# Nanobody notebook: a loop-built interface on a DUF6194 domain

A tryptophan sits in a strand at the heart of this site, with phenylalanines on neighbouring strands and loops rich in histidine, arginine and aspartate around them. The target is a DUF6194 domain-containing protein from Pseudonocardia kunmingensis, and the binder is a nanobody. Structures and outcomes alike come from computation; none has been measured.

Target sequence: MIRHISDDLADVAVVQNMGDWFFFHERGDRVMPFATVVTSDHGDGISAPLAREGAYRVSIGLTKPGYTALFGAPPRDRDARGVLDTGFDPGTEDRVVPHPHYASQYWVCVLNPGRPTTATVRELLVEAHAHATRKAERRARRNAGLTSDNGKS

Starting binder: QVQLQESGGGTVQPGGSLKLSCSAAPEISLDGATIGWFRQAPGQEREFVAGISGDGGATYYADSVKGRFTISRDNAMNAVYLQMNSVKAEDTAVYYCAAGFPWYHFDRAEYWLYWGQGTQVTVSS

The two are predicted to dock like this:
Amino acid sequence: MIRHISDDLADVAVVQNMGDWFFFHERGDRVMPFATVVTSDHGDGISAPLAREGAYRVSIGLTKPGYTALFGAPPRDRDARGVLDTGFDPGTEDRVVPHPHYASQYWVCVLNPGRPTTATVRELLVEAHAHATRKAERRARRNAGLTSDNGKS
Amino acid sequence: QVQLQESGGGTVQPGGSLKLSCSAAPEISLDGATIGWFRQAPGQEREFVAGISGDGGATYYADSVKGRFTISRDNAMNAVYLQMNSVKAEDTAVYYCAAGFPWYHFDRAEYWLYWGQGTQVTVSS
């Protein structure tokens, strides 16, 4: 999964922190990733299958239309730990589900993708990367400076 | 590289108020990023103070500041604020803002990607 995101998508910058992988558009502002890969539950109690060798969660930042097409309106209610009430079991494997922490921002995830789900994950990654590319292009136009005064771009 | 900038630190009397700001360079948008405030007093480890989710829908506070401090964000100003009310001597510290994509570990400094240089807050009688 990590090599697929870094090698098959253009202009990807990779950051690692605490064993987690964060994927940014290289020319973006690099504050918000478009995807992440997590290989440890970090004691969160909802990612117990990640204790298994080779296990991972891939998480993908979708557009509002992209998320809405899959799940409708995102959840907003959180428990005391900040976990969103998504209506899905966060320990569910090999299924696209709303992200337990970031679904309110149109994030989805798959815990341990198998064959049925890998193609869907790749399609969602292409969409998220295309969205990040459009953001990076808008940022480049603002930074160009000389045409921004006219408001015509 | 993302560089955060804190401002608004200074000296304040016990029971007084102070407002801290966290911002980034104009080309760097904080919209959608989770932002947190941490503090470090002399001889202490860096501790969580407050956090705000990227959509602004969730705020989090350390027990020691609940009811006294308020975190907020203003996307038009590209800034996050920490309103400190009813300050106490134990609030004296260097205050740091942080940005990242923490999961439920928002109260642990090691899960945050980007940091400011800190601003000193001193509560003195």
């Amino acid at each position: 999964m990590i090599r697929h995101i870094s090698d098959d998508l253009a202009d990807v910058a990779v950051v690692q922190n605490m064993g987690d992988w964060f994927f940014f558009h290289e020319r973006g502002d690099r504050v918000m990733p478009f995807a992440t890969v997590v290989t440890s539950d970090h004691g969160d109690g909802i990612s117990a299958p990640l204790a298994r060798e080779g296990a991972y969660r891939v998480s993908i930042g979708l557009t509002k239309p992209g998320y809405t097409a899959l799940f409708g309106a995102p959840p907003r209610d959180r428990d005391a730990r900040g976990v969103l009430d998504t209506g899905f079991d966060p320990g569910t494997e090999d299924r696209v589900v709303p992200h337990p922490h970031y679904a309110s921002q149109y994030w989805v995830c798959v815990l341990n993708p198998g064959r049925p789900t890998t193609a869907t994950v790749r399609e969602l990654l292409v969409e998220a990367h295309a969205h990040a590319t459009r953001k990076a292009e808008r940022r480049a136009r603002r930074n160009a400076g000389l045409t921004s005064d006219n408001g015509k771009s | 590289q993302v560089q955060l900038q804190e401002s608004g630190g200074g000296t304040v009397q016990p029971g007084g108020s102070l407002k801290l700001s966290c911002s980034a360079a104009p080309e760097i948008s904080l919209d959608g990023a989770t932002i947190g405030w941490f503090r470090q007093a002399p001889g202490q480890e860096r501790e969580f103070v407050a956090g705000i989710s990227g959509d602004g829908g969730a705020t989090y506070y350390a027990d020691s500041v609940k009811g006294r401090f308020t975190i907020s964000r203003d996307n038009a100003m590209n800034a996050v604020y920490l309103q400190m009310n009813s300050v106490k001597a134990e609030d004296t510290a260097v205050y740091y803002c942080a940005a990242g994509f923490p999961w439920y570990h928002f109260d642990r400094a090691e899960y945050w990607l980007y940091w400011g240089q800190g601003t000193q807050v001193t509560v003195s009688s």

Numbering runs sequentially along each chain. The tryptophan is target Trp107. Binder Phe101, in CDR3, packs against it and against target Phe22, Met32, Pro33, Thr36 and Tyr102. Elsewhere in CDR3, binder His105 and Tyr111 meet target His42, and Trp103 lies along target His101 and Tyr102. CDR1 runs past target Asp29 and Arg139, while CDR2 places Asp55 beside target Ser104 and Gln105. Each round below mutates the running best.

## 1. P102F

Round 1 replaces binder Pro102, in CDR3 beside Phe101, with phenylalanine. The mutation is predicted to be beneficial, and P102F joins the running best. Before and after, residue 102 makes the same backbone hydrogen bond to target Tyr102, and the new ring gains no steady target contact of its own. Nearby, binder Tyr104 picks up a hydrogen bond to target Asp20, while Ala58 loses its packing on target Arg78. These shifts may contribute, but the contacts at position 102 do not explain the gain.

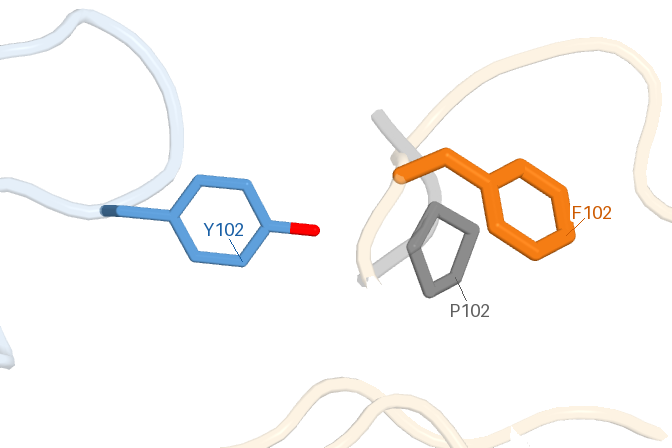
P102F beside target Tyr102, with the old side chain in gray, the new one in orange and the target residue in blue. These views use one predicted model apiece and draw its polar contacts as dashes; the text counts only contacts that most of the models share.

## 2. I28M/L113S

Round 2 pairs I28M, in CDR1, with L113S, near the end of CDR3. The modelled interaction gets weaker, and the running best stands. Ile28 packs on target Asp29; Met28 shifts to target Val31. Leu113 packs on target Asn17, and Ser113 holds no steady contact there. Binder Glu110 also loses its backbone hydrogen bond to Asn17. A likely reason is that serine is too small to cover what leucine covers, though the pair cannot be separated.

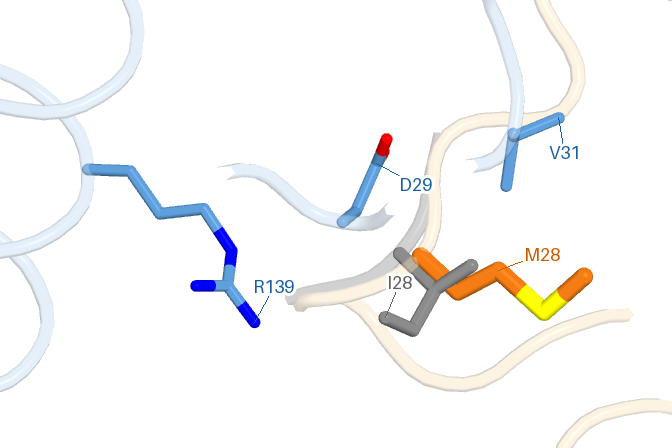
I28M with target Asp29, Val31 and Arg139.

## 3. E27L

Here Glu27, at the start of CDR1, becomes leucine. The change is predicted to be neutral, so it is not carried forward. Glu27 packs on target Arg139 and makes a backbone hydrogen bond to it. Leu27 keeps that backbone bond, while its side chain packs instead on target Arg142, Asn143 and Leu146. Plausibly, the new nonpolar packing offsets what the glutamate side chain gave.

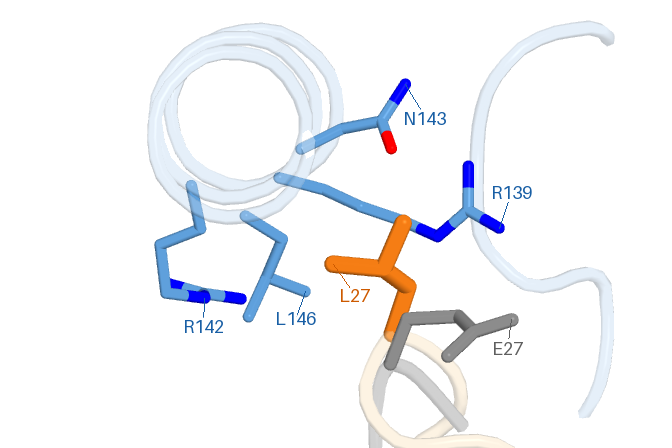
E27L with target Arg139, Arg142, Asn143 and Leu146.

## 4. S29L

Ser29, also in CDR1, is exchanged for leucine. Computed binding is about unchanged, and serine stays. The one contact at this position is a backbone hydrogen bond to target Asp29, present with either residue. Since the backbone does the work, the side chain probably matters little here.

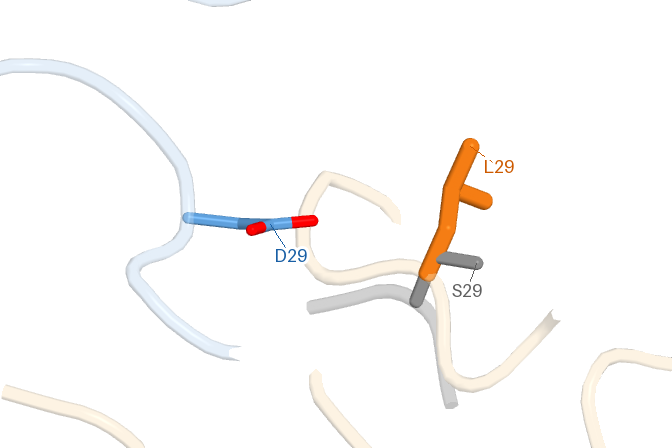
S29L beside target Asp29.

## 5. G57Y

In CDR2, Gly57 gives way to tyrosine. This too is computed to be neutral, leaving the running best as it was. Gly57 only grazes target Arg78, and Tyr57 makes an equally slight approach to target Arg76. A large aromatic ring that finds no firm partner would be expected to add little.

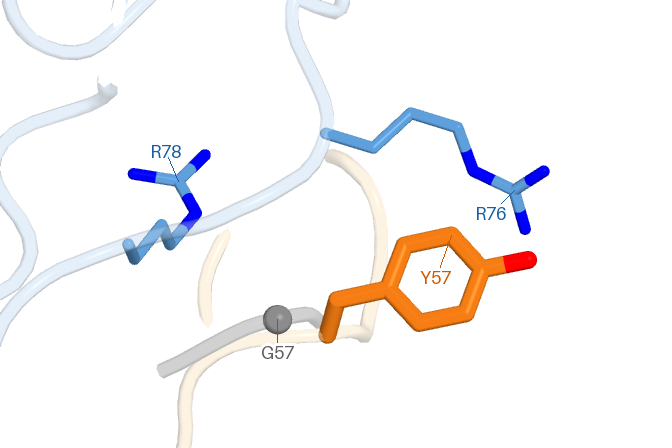
G57Y with target Arg76 and Arg78.

## 6. Y104K

Round 6 puts lysine in place of Tyr104, in the middle of CDR3. It is predicted to be deleterious and is set aside. Tyr104 hydrogen-bonds to target Asp20 and His42 and packs on His42. Lys104 gives all of this up and packs on target Asp44 instead. Lysine's positive charge might seem suited to an acidic neighbour, but it brings neither tyrosine's ring nor its hydroxyl, which probably accounts for the loss.

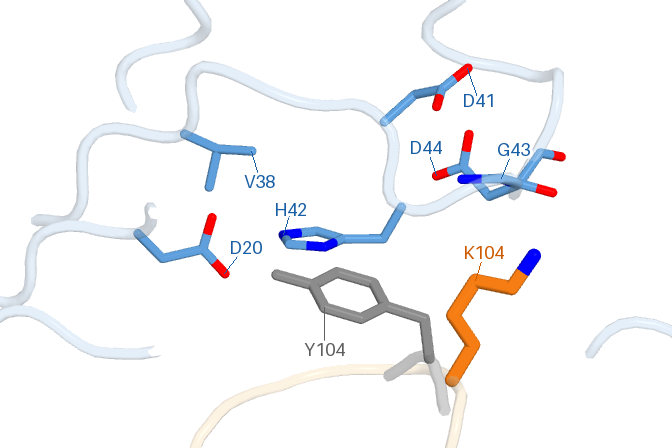
Y104K with target Asp20, Val38, Asp41, His42, Gly43 and Asp44.

## 7. E27D/W103S

E27D shortens the acid at the start of CDR1, and W103S swaps a large CDR3 aromatic for a small polar residue. Together they are computed to be favorable, and both enter the running best. Asp27 keeps the backbone hydrogen bond to target Arg139 and adds a salt bridge with it, plus a hydrogen bond to target Asn143. Trp103 packs on target His99, His101 and Tyr102 and hydrogen-bonds to His101; Ser103 retains only the His101 packing but gains a backbone hydrogen bond to Tyr102. The new pairing of opposite charges at Arg139 is a reasonable explanation, yet neither mutation is tested alone.

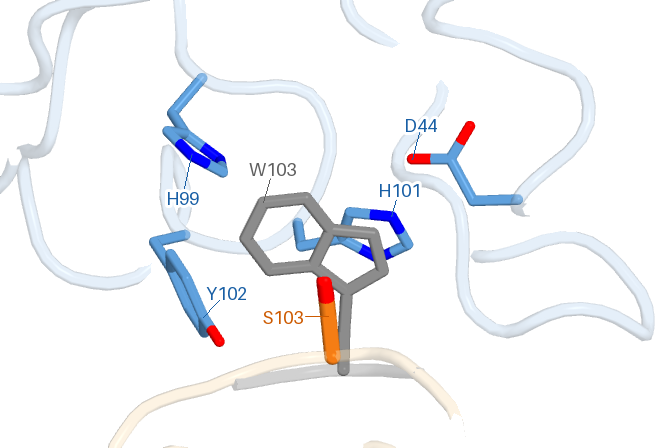
W103S with target Asp44, His99, His101 and Tyr102.

## 8. A33R/S103Y

Round 8 combines A33R, in CDR1, with S103Y, which returns an aromatic residue to position 103. The modelled interaction gets much weaker, and neither mutation is kept. Ala33 only skims target Val31 and Met32, whereas Arg33 packs on both and forms a salt bridge with target Asp29. Tyr103 packs on target His99 and His101 and hydrogen-bonds to target Arg57, but the backbone bond to target Tyr102 goes. Binder Ile28 and Ser29 also lose their contacts with Asp29. Perhaps the two bulky side chains disturb the neighbouring loops; the contact changes alone, several of them gains, do not explain so large a drop.

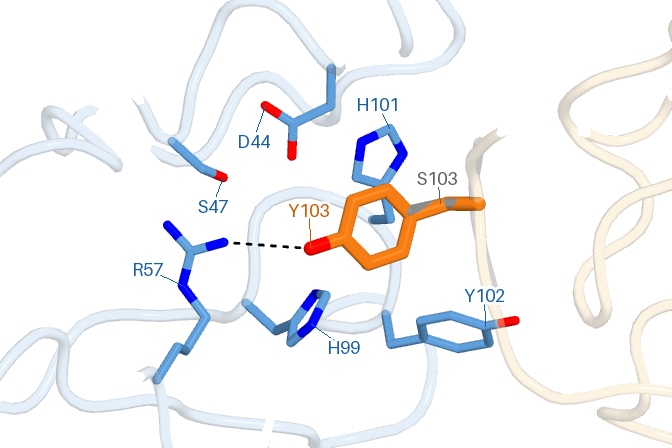
S103Y with target Asp44, Ser47, Arg57, His99, His101 and Tyr102.

## 9. D27E/D55N

D27E restores the longer acid in CDR1, while D55N removes a charge from CDR2. The pair is predicted to be strongly deleterious, so both aspartates remain. Glu27 keeps the backbone bond to target Arg139 and the packing on Arg139 and Asn143, but not the salt bridge or the Asn143 hydrogen bond. Asp55 has a salt bridge with target Arg78, a hydrogen bond to target Ser104 and a backbone hydrogen bond to target Gln105; Asn55 keeps the Ser104 bond and packs on Gln105. Neutral asparagine cannot form the salt bridge to Arg78, a probable part of the cost, though the shares of the two mutations are unknown.

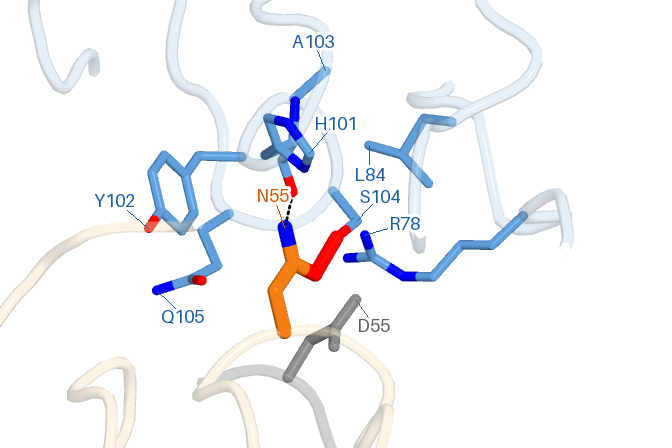
D55N with target Arg78, Leu84, His101, Tyr102, Ala103, Ser104 and Gln105.

## 10. D27W/F101I

Two changes of character come together: D27W trades an acid for a large aromatic, and F101I trades the central CDR3 ring for a branched aliphatic. Computed binding falls sharply, and both are dropped. Trp27 retains only the backbone bond to target Arg139. Phe101 packs on target Met32, Pro33, Thr36, Tyr102 and Trp107; Ile101 holds Met32 and Pro33, adds Phe22 and loses the other three. Isoleucine is smaller and lacks an aromatic ring, so it probably fills this site less well, but the lost charge at position 27 may matter too.

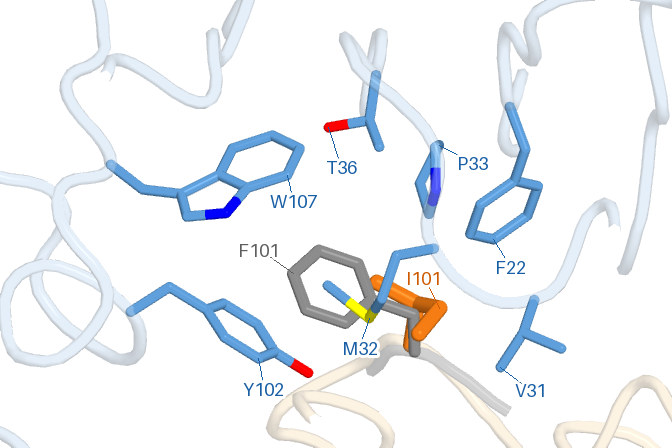
F101I with target Phe22, Val31, Met32, Pro33, Thr36, Tyr102 and Trp107.

## 11. D55N/Y104F

D55N appears again, now beside Y104F, which removes only a hydroxyl from the CDR3 tyrosine. This combination is computed to be highly unfavorable and goes no further. Asn55 loses the Arg78 salt bridge and the Ser104 hydrogen bond, making a backbone bond to Arg78 and a side-chain bond to the backbone of target His101. Phe104 loses the hydrogen bond to target Asp20 and the packing on His42, moving to target Asp44 and Arg81. Each mutation removes a polar feature, which fits the weakening without dividing the blame.

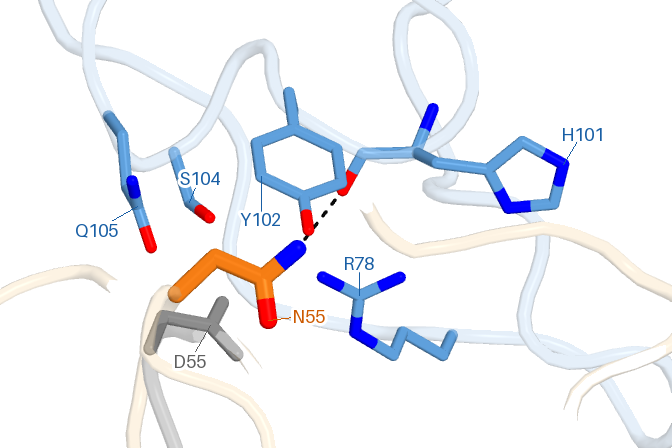
D55N with target Arg78, His101, Tyr102, Ser104 and Gln105.

## 12. Y60W

Tyr60, at the edge of CDR2, becomes tryptophan. The prediction is neutral, and tyrosine stays. Tyr60 makes only slight contact with target Arg81 and Gly82, and Trp60 has no steady target contact. With so little engaged beforehand, there is probably little to lose.

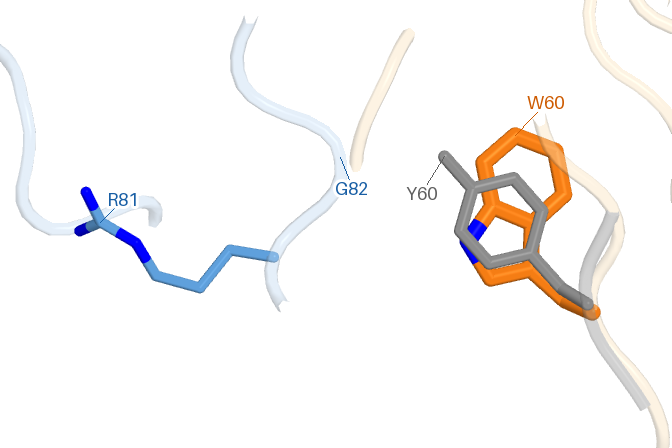
Y60W with target Arg81 and Gly82.

## 13. G54A/H105D

G54A adds a methyl group in CDR2, and H105D turns a CDR3 histidine into an acid. Together they are predicted to be severely deleterious, and the running best is unchanged. Gly54 lightly touches target Gln105, while the His105 side chain hydrogen-bonds to the backbone of target His42 and packs on that residue. For the double mutant, the model settles on no trustworthy placement, so its new contacts cannot be read. Aspartate is smaller than histidine and has no ring, so it may not replace the His42 contact.

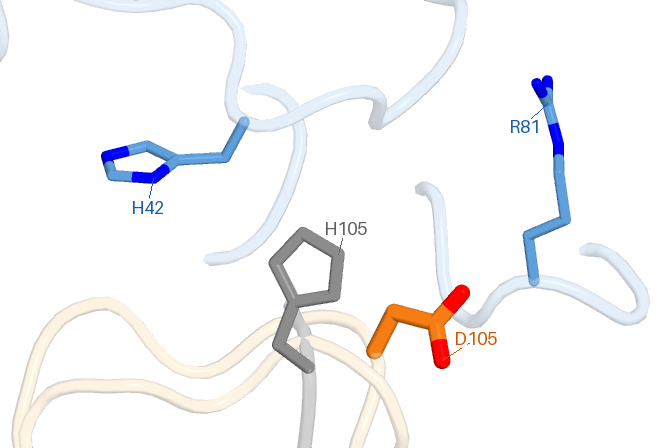
H105D, laid onto the earlier design's pose, with target His42 and Arg81.

## 14. A58L/Y111D

A58L enlarges a CDR2 side chain, and Y111D replaces a CDR3 tyrosine with an acid. The modelled interaction gets weaker, and both are left out. Leu58 does gain packing on target Arg78 and Gly82, which Ala58 lacks. Tyr111, however, packs on target Met18 and His42, hydrogen-bonds to His42 and makes a backbone bond to target Asn17; Asp111 only brushes Asn17 and Met18. Losing the aromatic ring probably outweighs the added leucine packing.

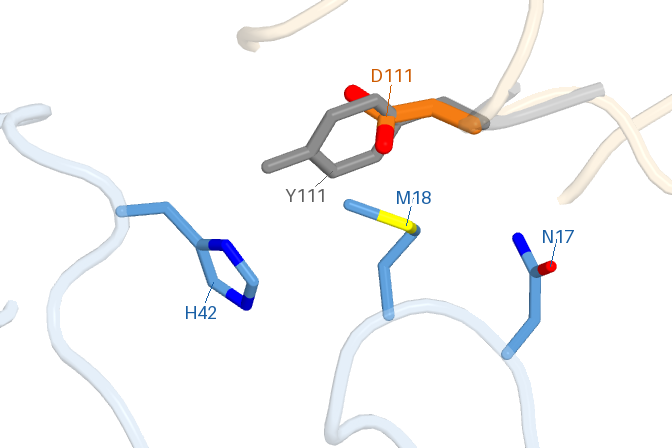
Y111D with target Asn17, Met18 and His42.

## 15. I28H/H105T

I28H places a histidine in CDR1, and H105T takes one away from CDR3. The pair is computed to be unfavorable, so neither is carried forward. His28 keeps the packing on target Asp29 and adds target Val31. Thr105 hardly reaches target His42 and loses the hydrogen bond to its backbone. Binder Asp27 also loses its side-chain contacts with target Asn143. Threonine's small size may explain the loss at His42, but the effects remain joined.

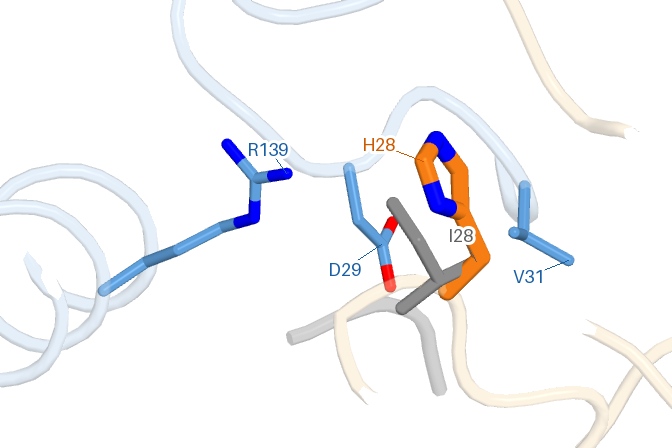
I28H with target Asp29, Val31 and Arg139.

## The design that stands

The overall best is the design from round 7, which carries E27D, P102F and W103S relative to the start. Its interface is modelled with confidence, and it is predicted to bind better than the starting design; whether it binds at all is unknown.

Final binder: QVQLQESGGGTVQPGGSLKLSCSAAPDISLDGATIGWFRQAPGQEREFVAGISGDGGATYYADSVKGRFTISRDNAMNAVYLQMNSVKAEDTAVYYCAAGFFSYHFDRAEYWLYWGQGTQVTVSS

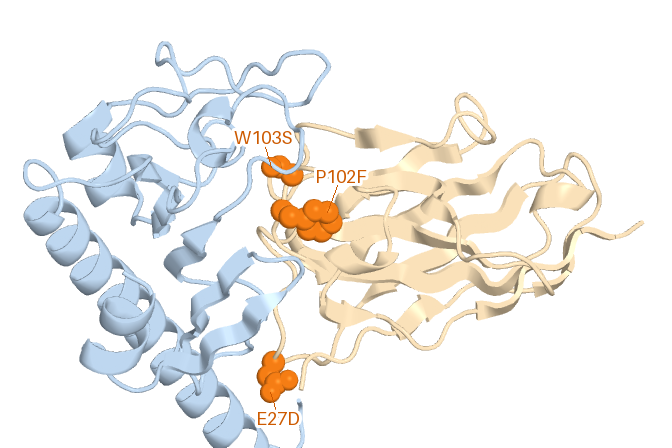
The whole final complex, with the target in pale blue, the binder in pale orange and the side chains that differ from the start as orange spheres.

## What this target wants from a binder

The predictions favor an aromatic CDR3 core. At position 101, phenylalanine suits the pocket formed by target Met32, Pro33, Thr36, Tyr102 and Trp107; isoleucine appears only in a losing pair. Position 104 favors tyrosine, with its ring near His42 and its hydroxyl available for polar contact: lysine alone is worse, and phenylalanine fails alongside D55N. His105 and Tyr111 also serve the His42 region, and their small or acidic replacements all sit in weaker pairs.

Around that core, the predictions favor acids facing arginines. Asp55 pairs with target Arg78, and both designs with asparagine there fall sharply, each with a partner mutation. Asp27 pairs with target Arg139, but the evidence is less clean: leucine is neutral in place of the earlier glutamate, and every test involving aspartate comes with another change. At position 102, phenylalanine is favored over proline for reasons the contacts do not show. Serine at 103 belongs to a winning pair and tyrosine to a losing one, which hints that bulk is unnecessary there.

Positions 29, 57 and 60 tolerate the single mutations tried, so they offer little leverage. The predictions advise against giving up the aromatic rings near Trp107 and His42 or the charge facing Arg78, and against expecting a new contact at the edge to repay a loss at the center.